# Fitting a helical minibinder to a DUF1203 protein

How can a small helical binder grip a surface made mostly of loops? On this DUF1203 domain-containing protein from Pseudomonadota, the site mixes acidic and basic side chains, exposed backbone and small hydrophobic patches. Polar groups that give up water need new partners, and nonpolar groups need a close fit.

Target sequence: MAFVISGLKSKEFEYLNGLSEGELSARNVVAYTADAKPGFPCRVTLADAEIGERVFLVNYVYQPNETPYKASHAVFVRENATQAAPYDNDVPVSLSLRLLSLRGFDANHMMIEADIAQSDDIKPMLEQFFENPEVSYIQMHYARRGCFAAVAHRRDA

Starting binder: GKTMEERIEELIEQLEEEKEKFIERVKWYLENYDPDDESTQKDLKALGEDFILKLEIKINKFLNQ

The two are predicted to dock like this:
């Protein structure tokens, strides 16, 4: 079953650009200078930041629905990140470099499928989850720290 | 089993597929962003790195079969 992986919308994070140290702190946002690659996977660009780039650590509500799965987590967003091109039936290397927790949700936003995958196993597992017609979308998390990484939707969803 | 000829044809198909995906992503960037912007240039570089790694992965799997 074909899928699309998309980054977070760049517009959701534009307000962070140009904020003072005090304004960032007031919003519980921390700025880092990336000191390793891989190391700072940006959720907007779907790529790791380059060494020397400024990256914001910000709490993002990735599951806003009023279910037991309502949740937020810290995510990295590169300063002045541009929107990633959609990955149509494909997985960005920034994701496939890491072990992922895959979480399949139904139309009522309840988790009905779950598994872990890495590298070449990610794409076939996304396809397998979507063979179940009850799975509406898949949220991918980095397994080690649990941070939200990206979402996959059915193509033409 | 597959013959060596069949394995080579499959590798070529996989490399062609990766090329097509990469070209489509570059087109998307150039339709949505100014190539003179520093941010766009960084993102295109990162996209190129993603493409090269995917090709290396395919070739390495072929060699290790």
């Amino acid at each position: 079953m074909a899928f699309v992986i998309s980054g977070l919308k760049s517009k959701e994070f534009e307000y962070l650009n140009g904020l003072s140290e005090g304004e960032l702190s007031a919003r519980n946002v921390v700025a880092y200078t990336a000191d390793a690659k891989p190391g700072f996977p940006c959720r907007v660009t779907l790529a790791d930041a380059e060494i020397g780039e400024r990256v914001f650590l910000v709490n993002y509500v990735y599951q806003p629905n009023e279910t037991p799965y309502k949740a937020s987590h810290a995510v990295f967003v590169r300063e002045n990140a541009t929107q990633a091109a959609p990955y149509d039936n494909d997985v960005p290397v920034s994701l496939s470099l890491r072990l992922l927790s895959l979480r399949g949700f139904d139309a009522n936003h309840m988790m009905i499928e779950a598994d872990i995958a890495q590298s070449d196993d990610i794409k076939p597992m996304l396809e397998q989850f979507f063979e179940n017609p009850e799975v509406s979308y898949i949220q991918m998390h980095y397994a080690r720290r649990g941070c939200f990484a990206a979402v996959a939707h059915r193509r033409d969803a | 089993g597959k013959t060596m000829e069949e394995r080579i044809e499959e590798l070529i198909e996989q490399l062609e597929e990766e090329k097509e995906k990469f070209i489509e992503r570059v087109k998307w960037y150039l339709e949505n962003y100014d190539p003179d912007d520093e941010s766009t240039q960084k993102d295109l570089k990162a996209l190129g790195e993603d493409f090269i790694l995917k090709l290396e992965i395919k070739i390495n799997k072929f060699l290790n079969q």

All structures here are modelled, so every effect on binding is a prediction, not a measurement. Each mutant is made from the best design so far and compared with it. Replacements are always in the binder.

## Where the two helices meet the target

Binder Asp50, in helix 2, rests against target Val93 and hydrogen-bonds to its backbone. Is D50H beneficial, detrimental or neutral?

Result: Predicted to be detrimental. The mutant has no reliable docking position; a bulkier ring may be a poor substitute for the small carboxylate.

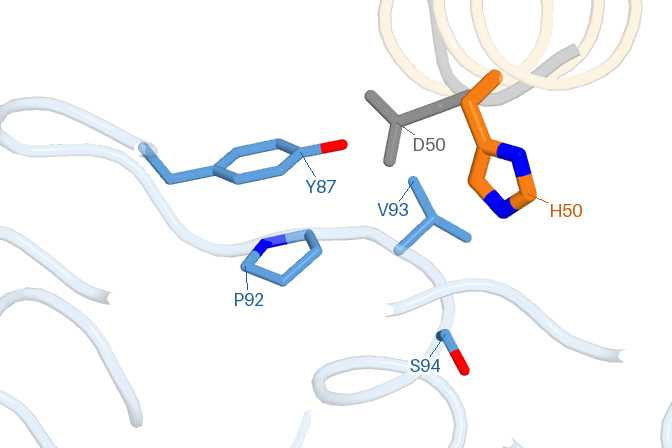
D50H overlaid on the earlier pose near target Tyr87 and Val93, with the old side chain gray, the new one orange and target residues blue. These views use one predicted model apiece and draw its polar contacts as dashes; the text follows the consensus of the predictions, so the two can differ.

Binder Asp43, in helix 2, forms a salt bridge with target Arg78 and a hydrogen bond with target Thr82. How does D43E affect recognition?

Result: Predicted recognition is essentially unchanged, and the replacement is not kept. The longer acid retains the salt bridge but loses the hydrogen bond.

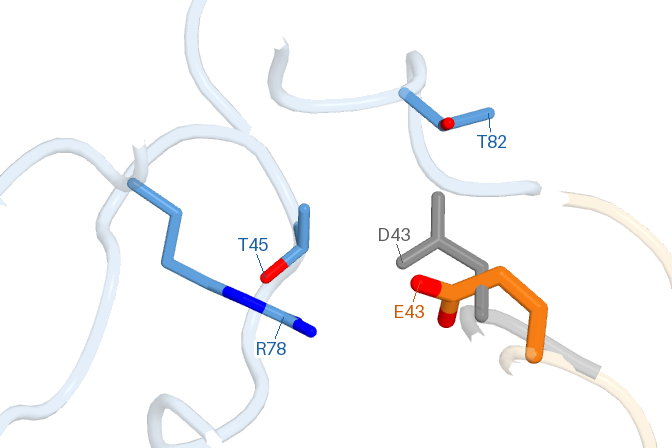
D43E beside target Thr45, Arg78 and Thr82.

Binder Tyr29, in helix 1, lies against target Ala85. Is Y29R deleterious?

Result: Yes, in the prediction. The binder's placement becomes uncertain, perhaps because a flexible, charged chain covers alanine less well than a ring does.

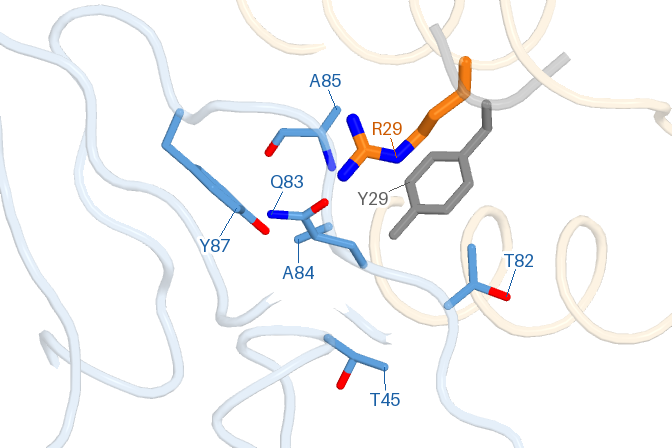
Y29R near target Thr82, Ala84 and Ala85.

In helix 1, binder Lys21 and Arg25 both pair with target Asp90, and Arg25 also touches target Ala85 and Tyr87. Which label fits K21E with R25P?

Result: Detrimental, by prediction, with no dependable pose. An acid could repel target Asp90 and proline could disrupt the helix, but their effects cannot be separated.

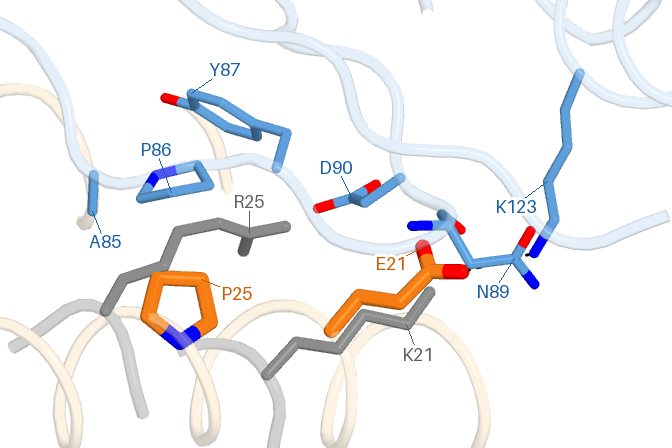
K21E and R25P near target Ala85, Tyr87 and Asp90.

## Along helix 2

Binder Asp43 still pairs with target Arg78, while binder Ala46 only grazes target Ala47. What do D43E and A46N together do to recognition?

Result: Predicted recognition improves greatly, and both replacements are carried forward. Binder Asn46 hydrogen-bonds to target Lys37, and Glu43 keeps the salt bridge while touching target Thr45. Binder Arg25 trades its bridge to target Asp90 for hydrogen bonds to target Tyr87 and the backbone of Ala85 and Pro86. Since D43E alone is neutral, the polar reach of Asn46 probably makes the difference, at least alongside Glu43.

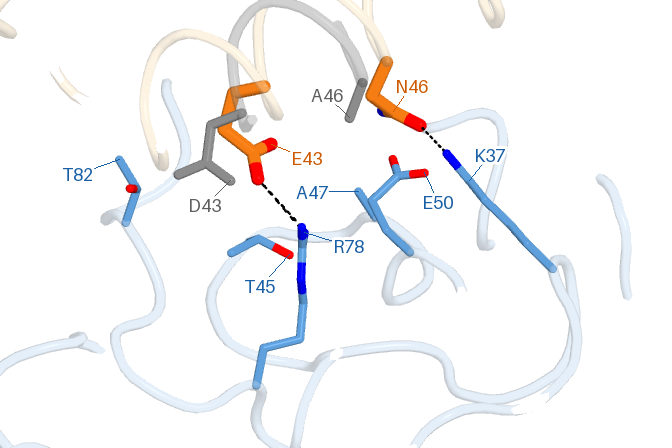
D43E and A46N among target Lys37, Thr45, Ala47 and Arg78.

Binder Glu43 and Glu49 pair with target Arg78 and Lys37 respectively, while Glu17 in helix 1 brushes target Lys123. Is the combination E17D, E43S and E49Q deleterious?

Result: Yes, it is predicted to be. Binder Asp17 makes no lasting contact, Ser43 scarcely reaches target Thr82, and Gln49 hydrogen-bonds to target Lys37. Losing two salt bridges at once may be the cost.

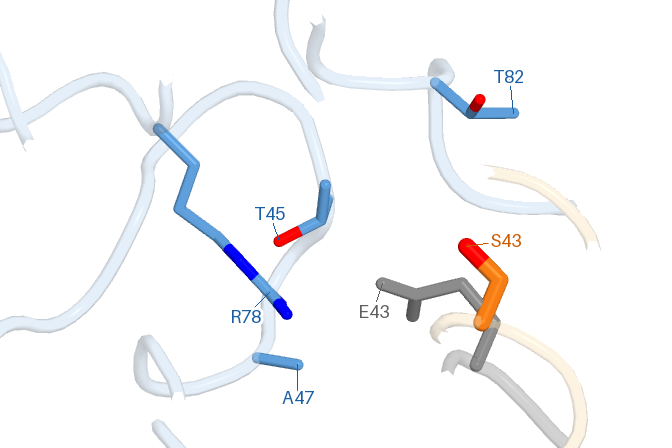
E43S near target Thr45, Arg78 and Thr82.

Binder Asn60 has no lasting contact with the target. Is N60L beneficial, detrimental or neutral?

Result: Predicted to be beneficial, and it joins the best design so far. Leu60 also stays clear of the target, so contacts do not explain the gain. Leucine's greater preference for helices might.

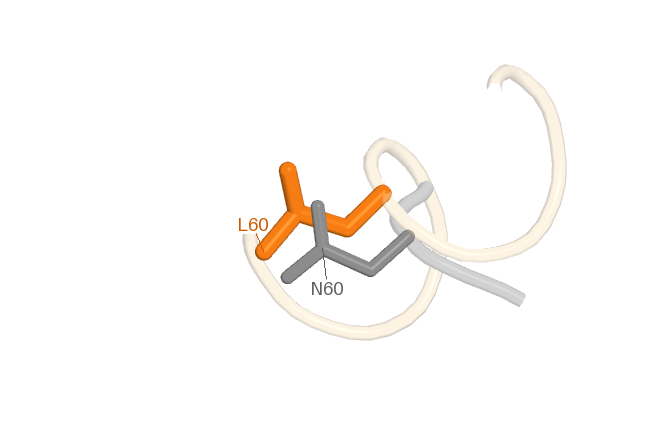
N60L, with no target residue close enough to draw.

## The target's loop and the helices facing it

Binder Arg25 lies against target Ala85 and Tyr87 and hydrogen-bonds along that loop. How does R25W affect recognition?

Result: Predicted recognition suffers. Tryptophan touches target Tyr87 and Asp90 but makes none of those hydrogen bonds, suggesting that bulk cannot replace arginine's several donors.

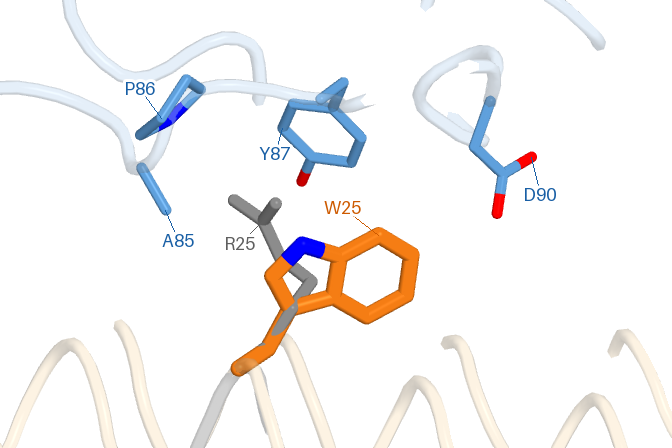
R25W beside target Ala85, Pro86, Tyr87 and Asp90.

Binder Arg25 holds the loop, and Glu43 pairs with target Arg78. Is R25N with E43R deleterious?

Result: Yes, severely so in the model, which finds no convincing pose. Asparagine may be too short for the loop, while the new arginine would face another positive charge.

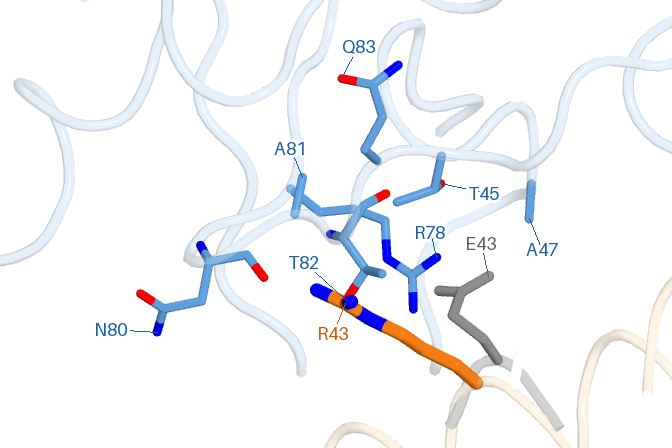
E43R overlaid on the earlier pose near target Thr45, Arg78 and Thr82.

Binder Gly48, in helix 2, makes no regular target contact. Which label fits G48A?

Result: Neutral, by prediction, and it is not kept. Alanine generally suits helices better, but it adds no contact of its own here.

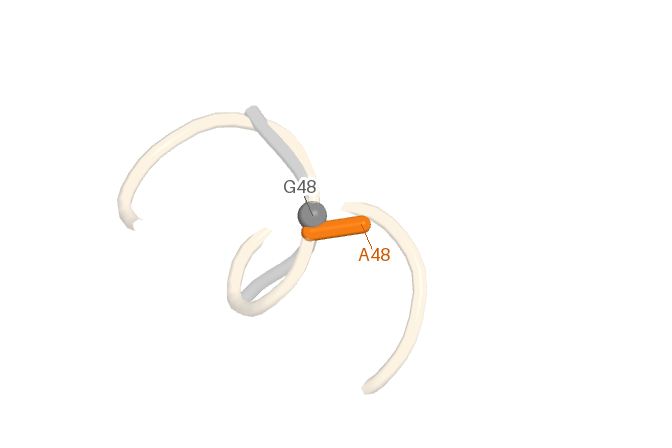
G48A, with no target residue within drawing range.

Binder Arg25 and Tyr29 hydrogen-bond to the backbone of target Ala85. Tyr33, in the binder's loop, touches target Thr82 and bonds to the Gln83 backbone. How does recognition respond to R25D, Y29I and Y33V?

Result: Predicted recognition suffers badly, and no clear binding arrangement emerges. All three side chains lose their hydrogen-bond donors, and the new acid may repel target Asp90.

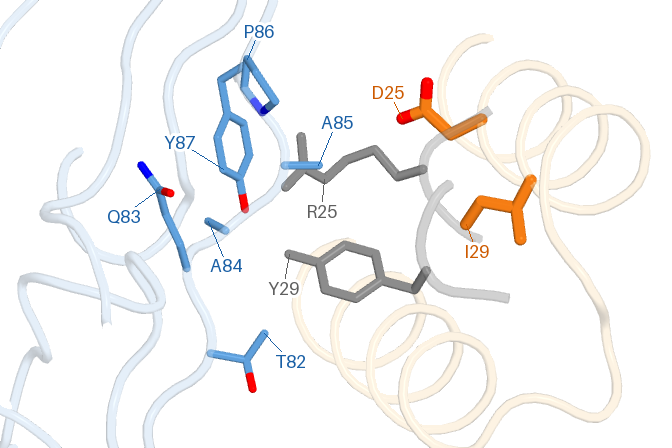
R25D and Y29I along target Thr82 to Tyr87.

Binder Tyr29 and Tyr33 bond to the target's loop backbone, while Glu43 bridges to target Arg78. Is the nonpolar set Y29L, Y33F and E43I deleterious?

Result: Yes, as modelled. The binder shifts, Leu29 and Phe33 lose steady contact, and Ile43 rests on target Thr82. The lost polar groups may have helped position the binder.

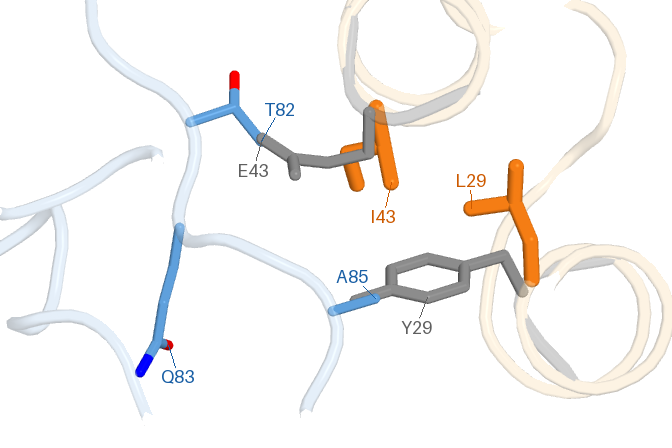
E43I and Y29L near target Thr82, Gln83 and Ala85, with the old binder overlaid on the new pose.

Binder Arg25 bonds to the loop, Glu49 pairs with target Lys37, and Asp50 touches target Val93. Are R25Y, E49D and D50E together beneficial, detrimental or neutral?

Result: Predicted to be detrimental. Binder Tyr25 touches target Tyr87 and bonds to Asp90 but misses the backbone. Binder Glu50 still meets target Val93, whereas Asp49 loses its partner, probably for lack of reach.

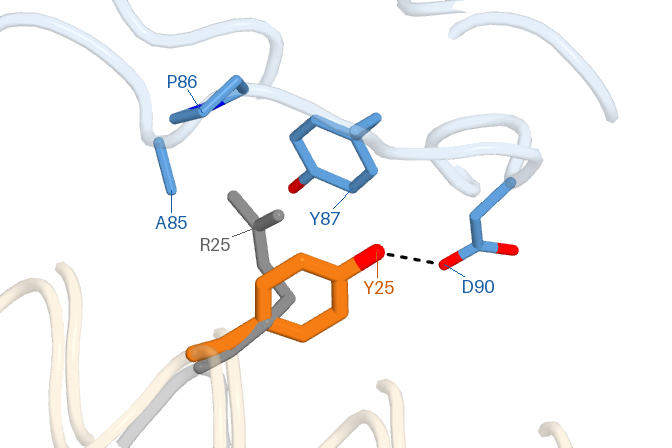
R25Y beside target Ala85, Tyr87 and Asp90.

## Around target Asp90

Binder Lys54, in helix 2, pairs with target Asp90 and touches Val93. Binder Tyr33 and Glu43 contact target Thr82 and bond to Gln83 and Arg78 respectively. What do Y33F, E43I and K54R do to recognition?

Result: Predicted recognition falls sharply. Binder Arg54 keeps lysine's contacts and adds a backbone bond to target Val91. However, Phe33 and Ile43 offer only packing, and Asn46 leaves target Lys37 for target Glu50. The polar losses may matter, though no single replacement can be blamed.

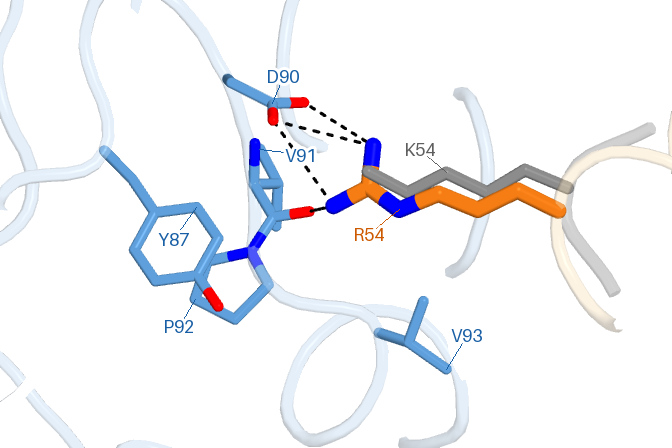
K54R near target Asp90, Val91 and Val93.

Binder Lys21 lies against target Asp90 and forms a salt bridge with it. Is K21L deleterious?

Result: Yes, according to the prediction. Leucine keeps the contact without the charge, and binder Arg25 turns from the loop backbone to target Asp90. This acid seems to prefer a positive neighbour.

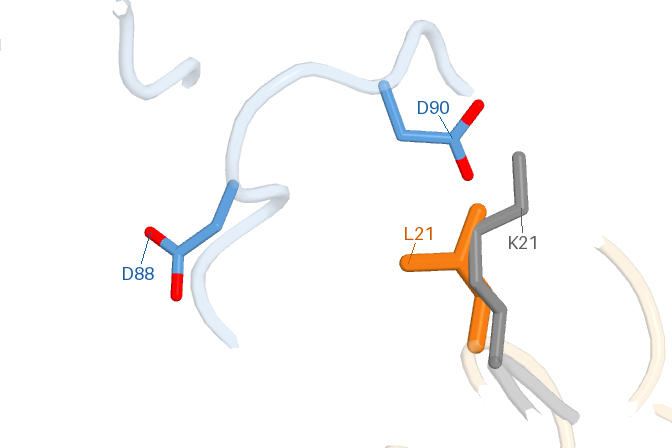
K21L near target Asp88 and Asp90.

Binder Arg25 bonds to the loop, while Lys42 in helix 2 touches target Glu50 and pairs with target Glu53. Which label fits R25E with K42V?

Result: Strongly detrimental, by prediction, leaving no trustworthy pose. Both replacements remove positive charge near target acids, a plausible cause.

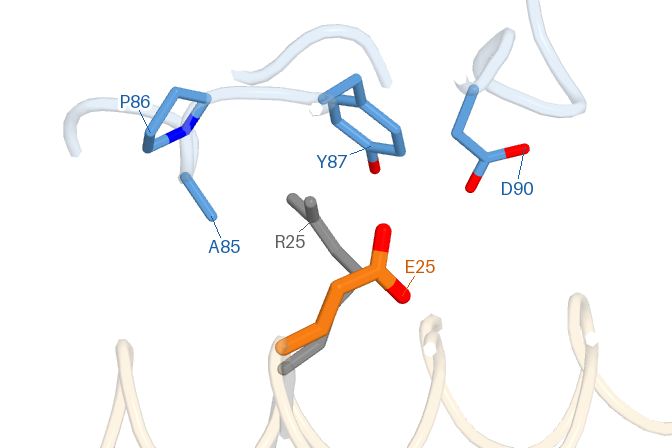
R25E near target Ala85, Tyr87 and Asp90.

## The stretch from Thr82 to Ala85 on the target

Binder Trp28, in helix 1, covers target Ala84 and Ala85, and Tyr29 also meets Ala85. How do W28M and Y29R affect recognition?

Result: Predicted recognition suffers greatly. The binder shifts and Met28 loses steady contact, although Arg29 still touches target Ala85. Y29R is unfavorable alone, so the cost of losing tryptophan is uncertain.

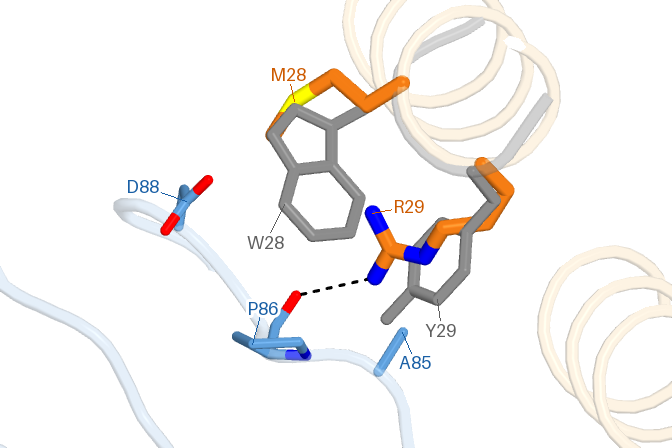
Y29R and W28M near target Ala85, Pro86 and Asp88, with the old binder overlaid on the new pose.

Binder Glu43 and Asn46 bond to target Arg78 and Lys37 respectively. Is E43A with N46G deleterious?

Result: Yes, it is expected to be. Both bonds vanish; binder Ala43 meets target Ala85, and Gly46 only skims target Tyr87. Glycine may also loosen the helix.

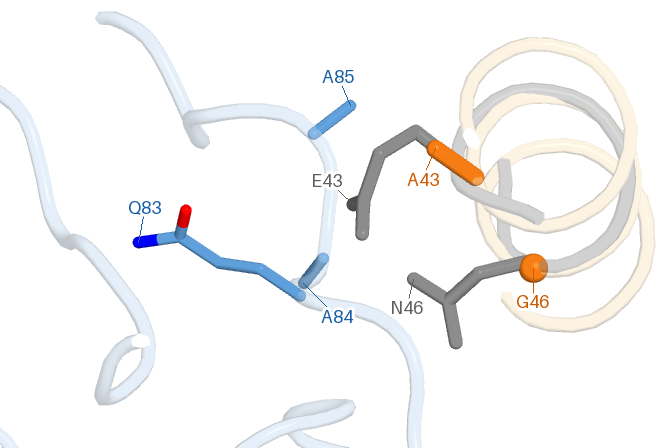
E43A and N46G near target Gln83, Ala84 and Ala85, with the old binder overlaid on the new pose.

Binder Glu43 touches target Thr45 and Thr82 and pairs with Arg78, while binder Gly48 and Glu56 have no regular target contacts. Are E43S, G48A and E56A together beneficial, detrimental or neutral?

Result: Predicted to be beneficial, and all three are kept. Binder Ser43 sits against target Thr82 and bonds to its backbone, so the Arg78 salt bridge is dispensable here. The two alanines make no lasting contact but may steady the helix. G48A alone is neutral, and E43S also appears in an unfavorable mutant, so the credit cannot be assigned.

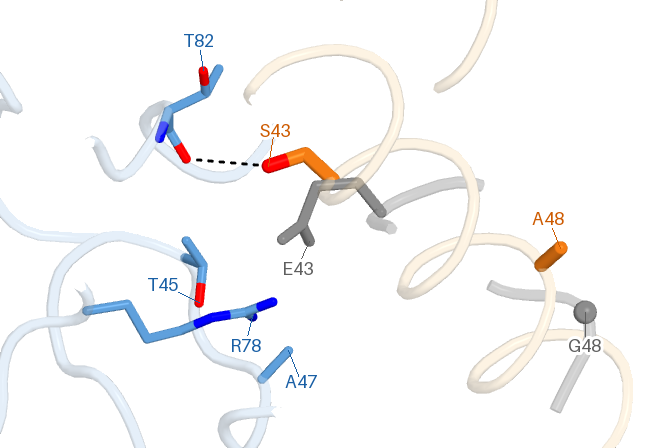
E43S and G48A near target Thr45, Ala47, Arg78 and Thr82.

## The whole interface

This last mutant is the best overall, predicted to bind far better than the start. It carries D43S, A46N, G48A, E56A and N60L, and its interface is modelled with confidence.

Final binder: GKTMEERIEELIEQLEEEKEKFIERVKWYLENYDPDDESTQKSLKNLAEDFILKLAIKILKFLNQ

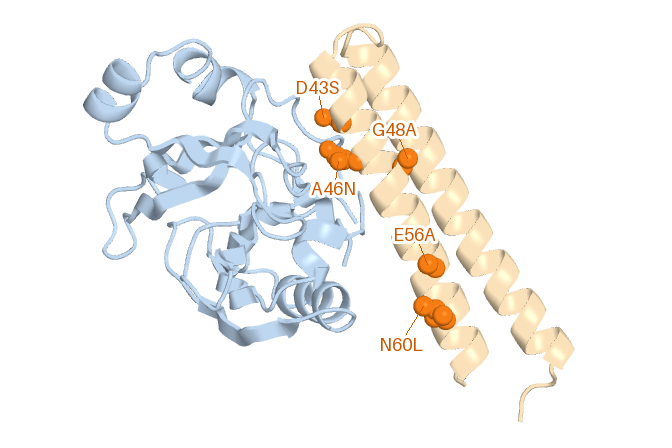
The final complex, with the target pale blue, the binder pale orange and side chains that differ from the start as orange spheres.

The predictions favor positive side chains around target Asp90. Binder Lys21 lies against it, while Arg25 and Lys54 form salt bridges. Arg25 can alternatively bond to the loop backbone, and every mutant replacing it fares worse. They also favor keeping the aromatics Trp28, Tyr29 and Tyr33 over target Thr82 to Pro86.

On helix 2, the favored design has Asp50 and Leu53 against target Val93, with Lys42, Glu49 and Lys61 pairing with target Glu53, Lys37 and Asp120 respectively. Several of these are never tested alone. Position 46 suits a polar amide, which finally bonds to target Glu50 and Arg78. Position 43 accepts an acid or, in the right company, serine. Away from the contacts, helix-friendly residues may help.

The predictions argue against histidine at binder position 50, arginine at 29, lost positive charge at 21 or 25, and combinations that strip hydrogen-bonding groups from 29, 33, 43 and 46.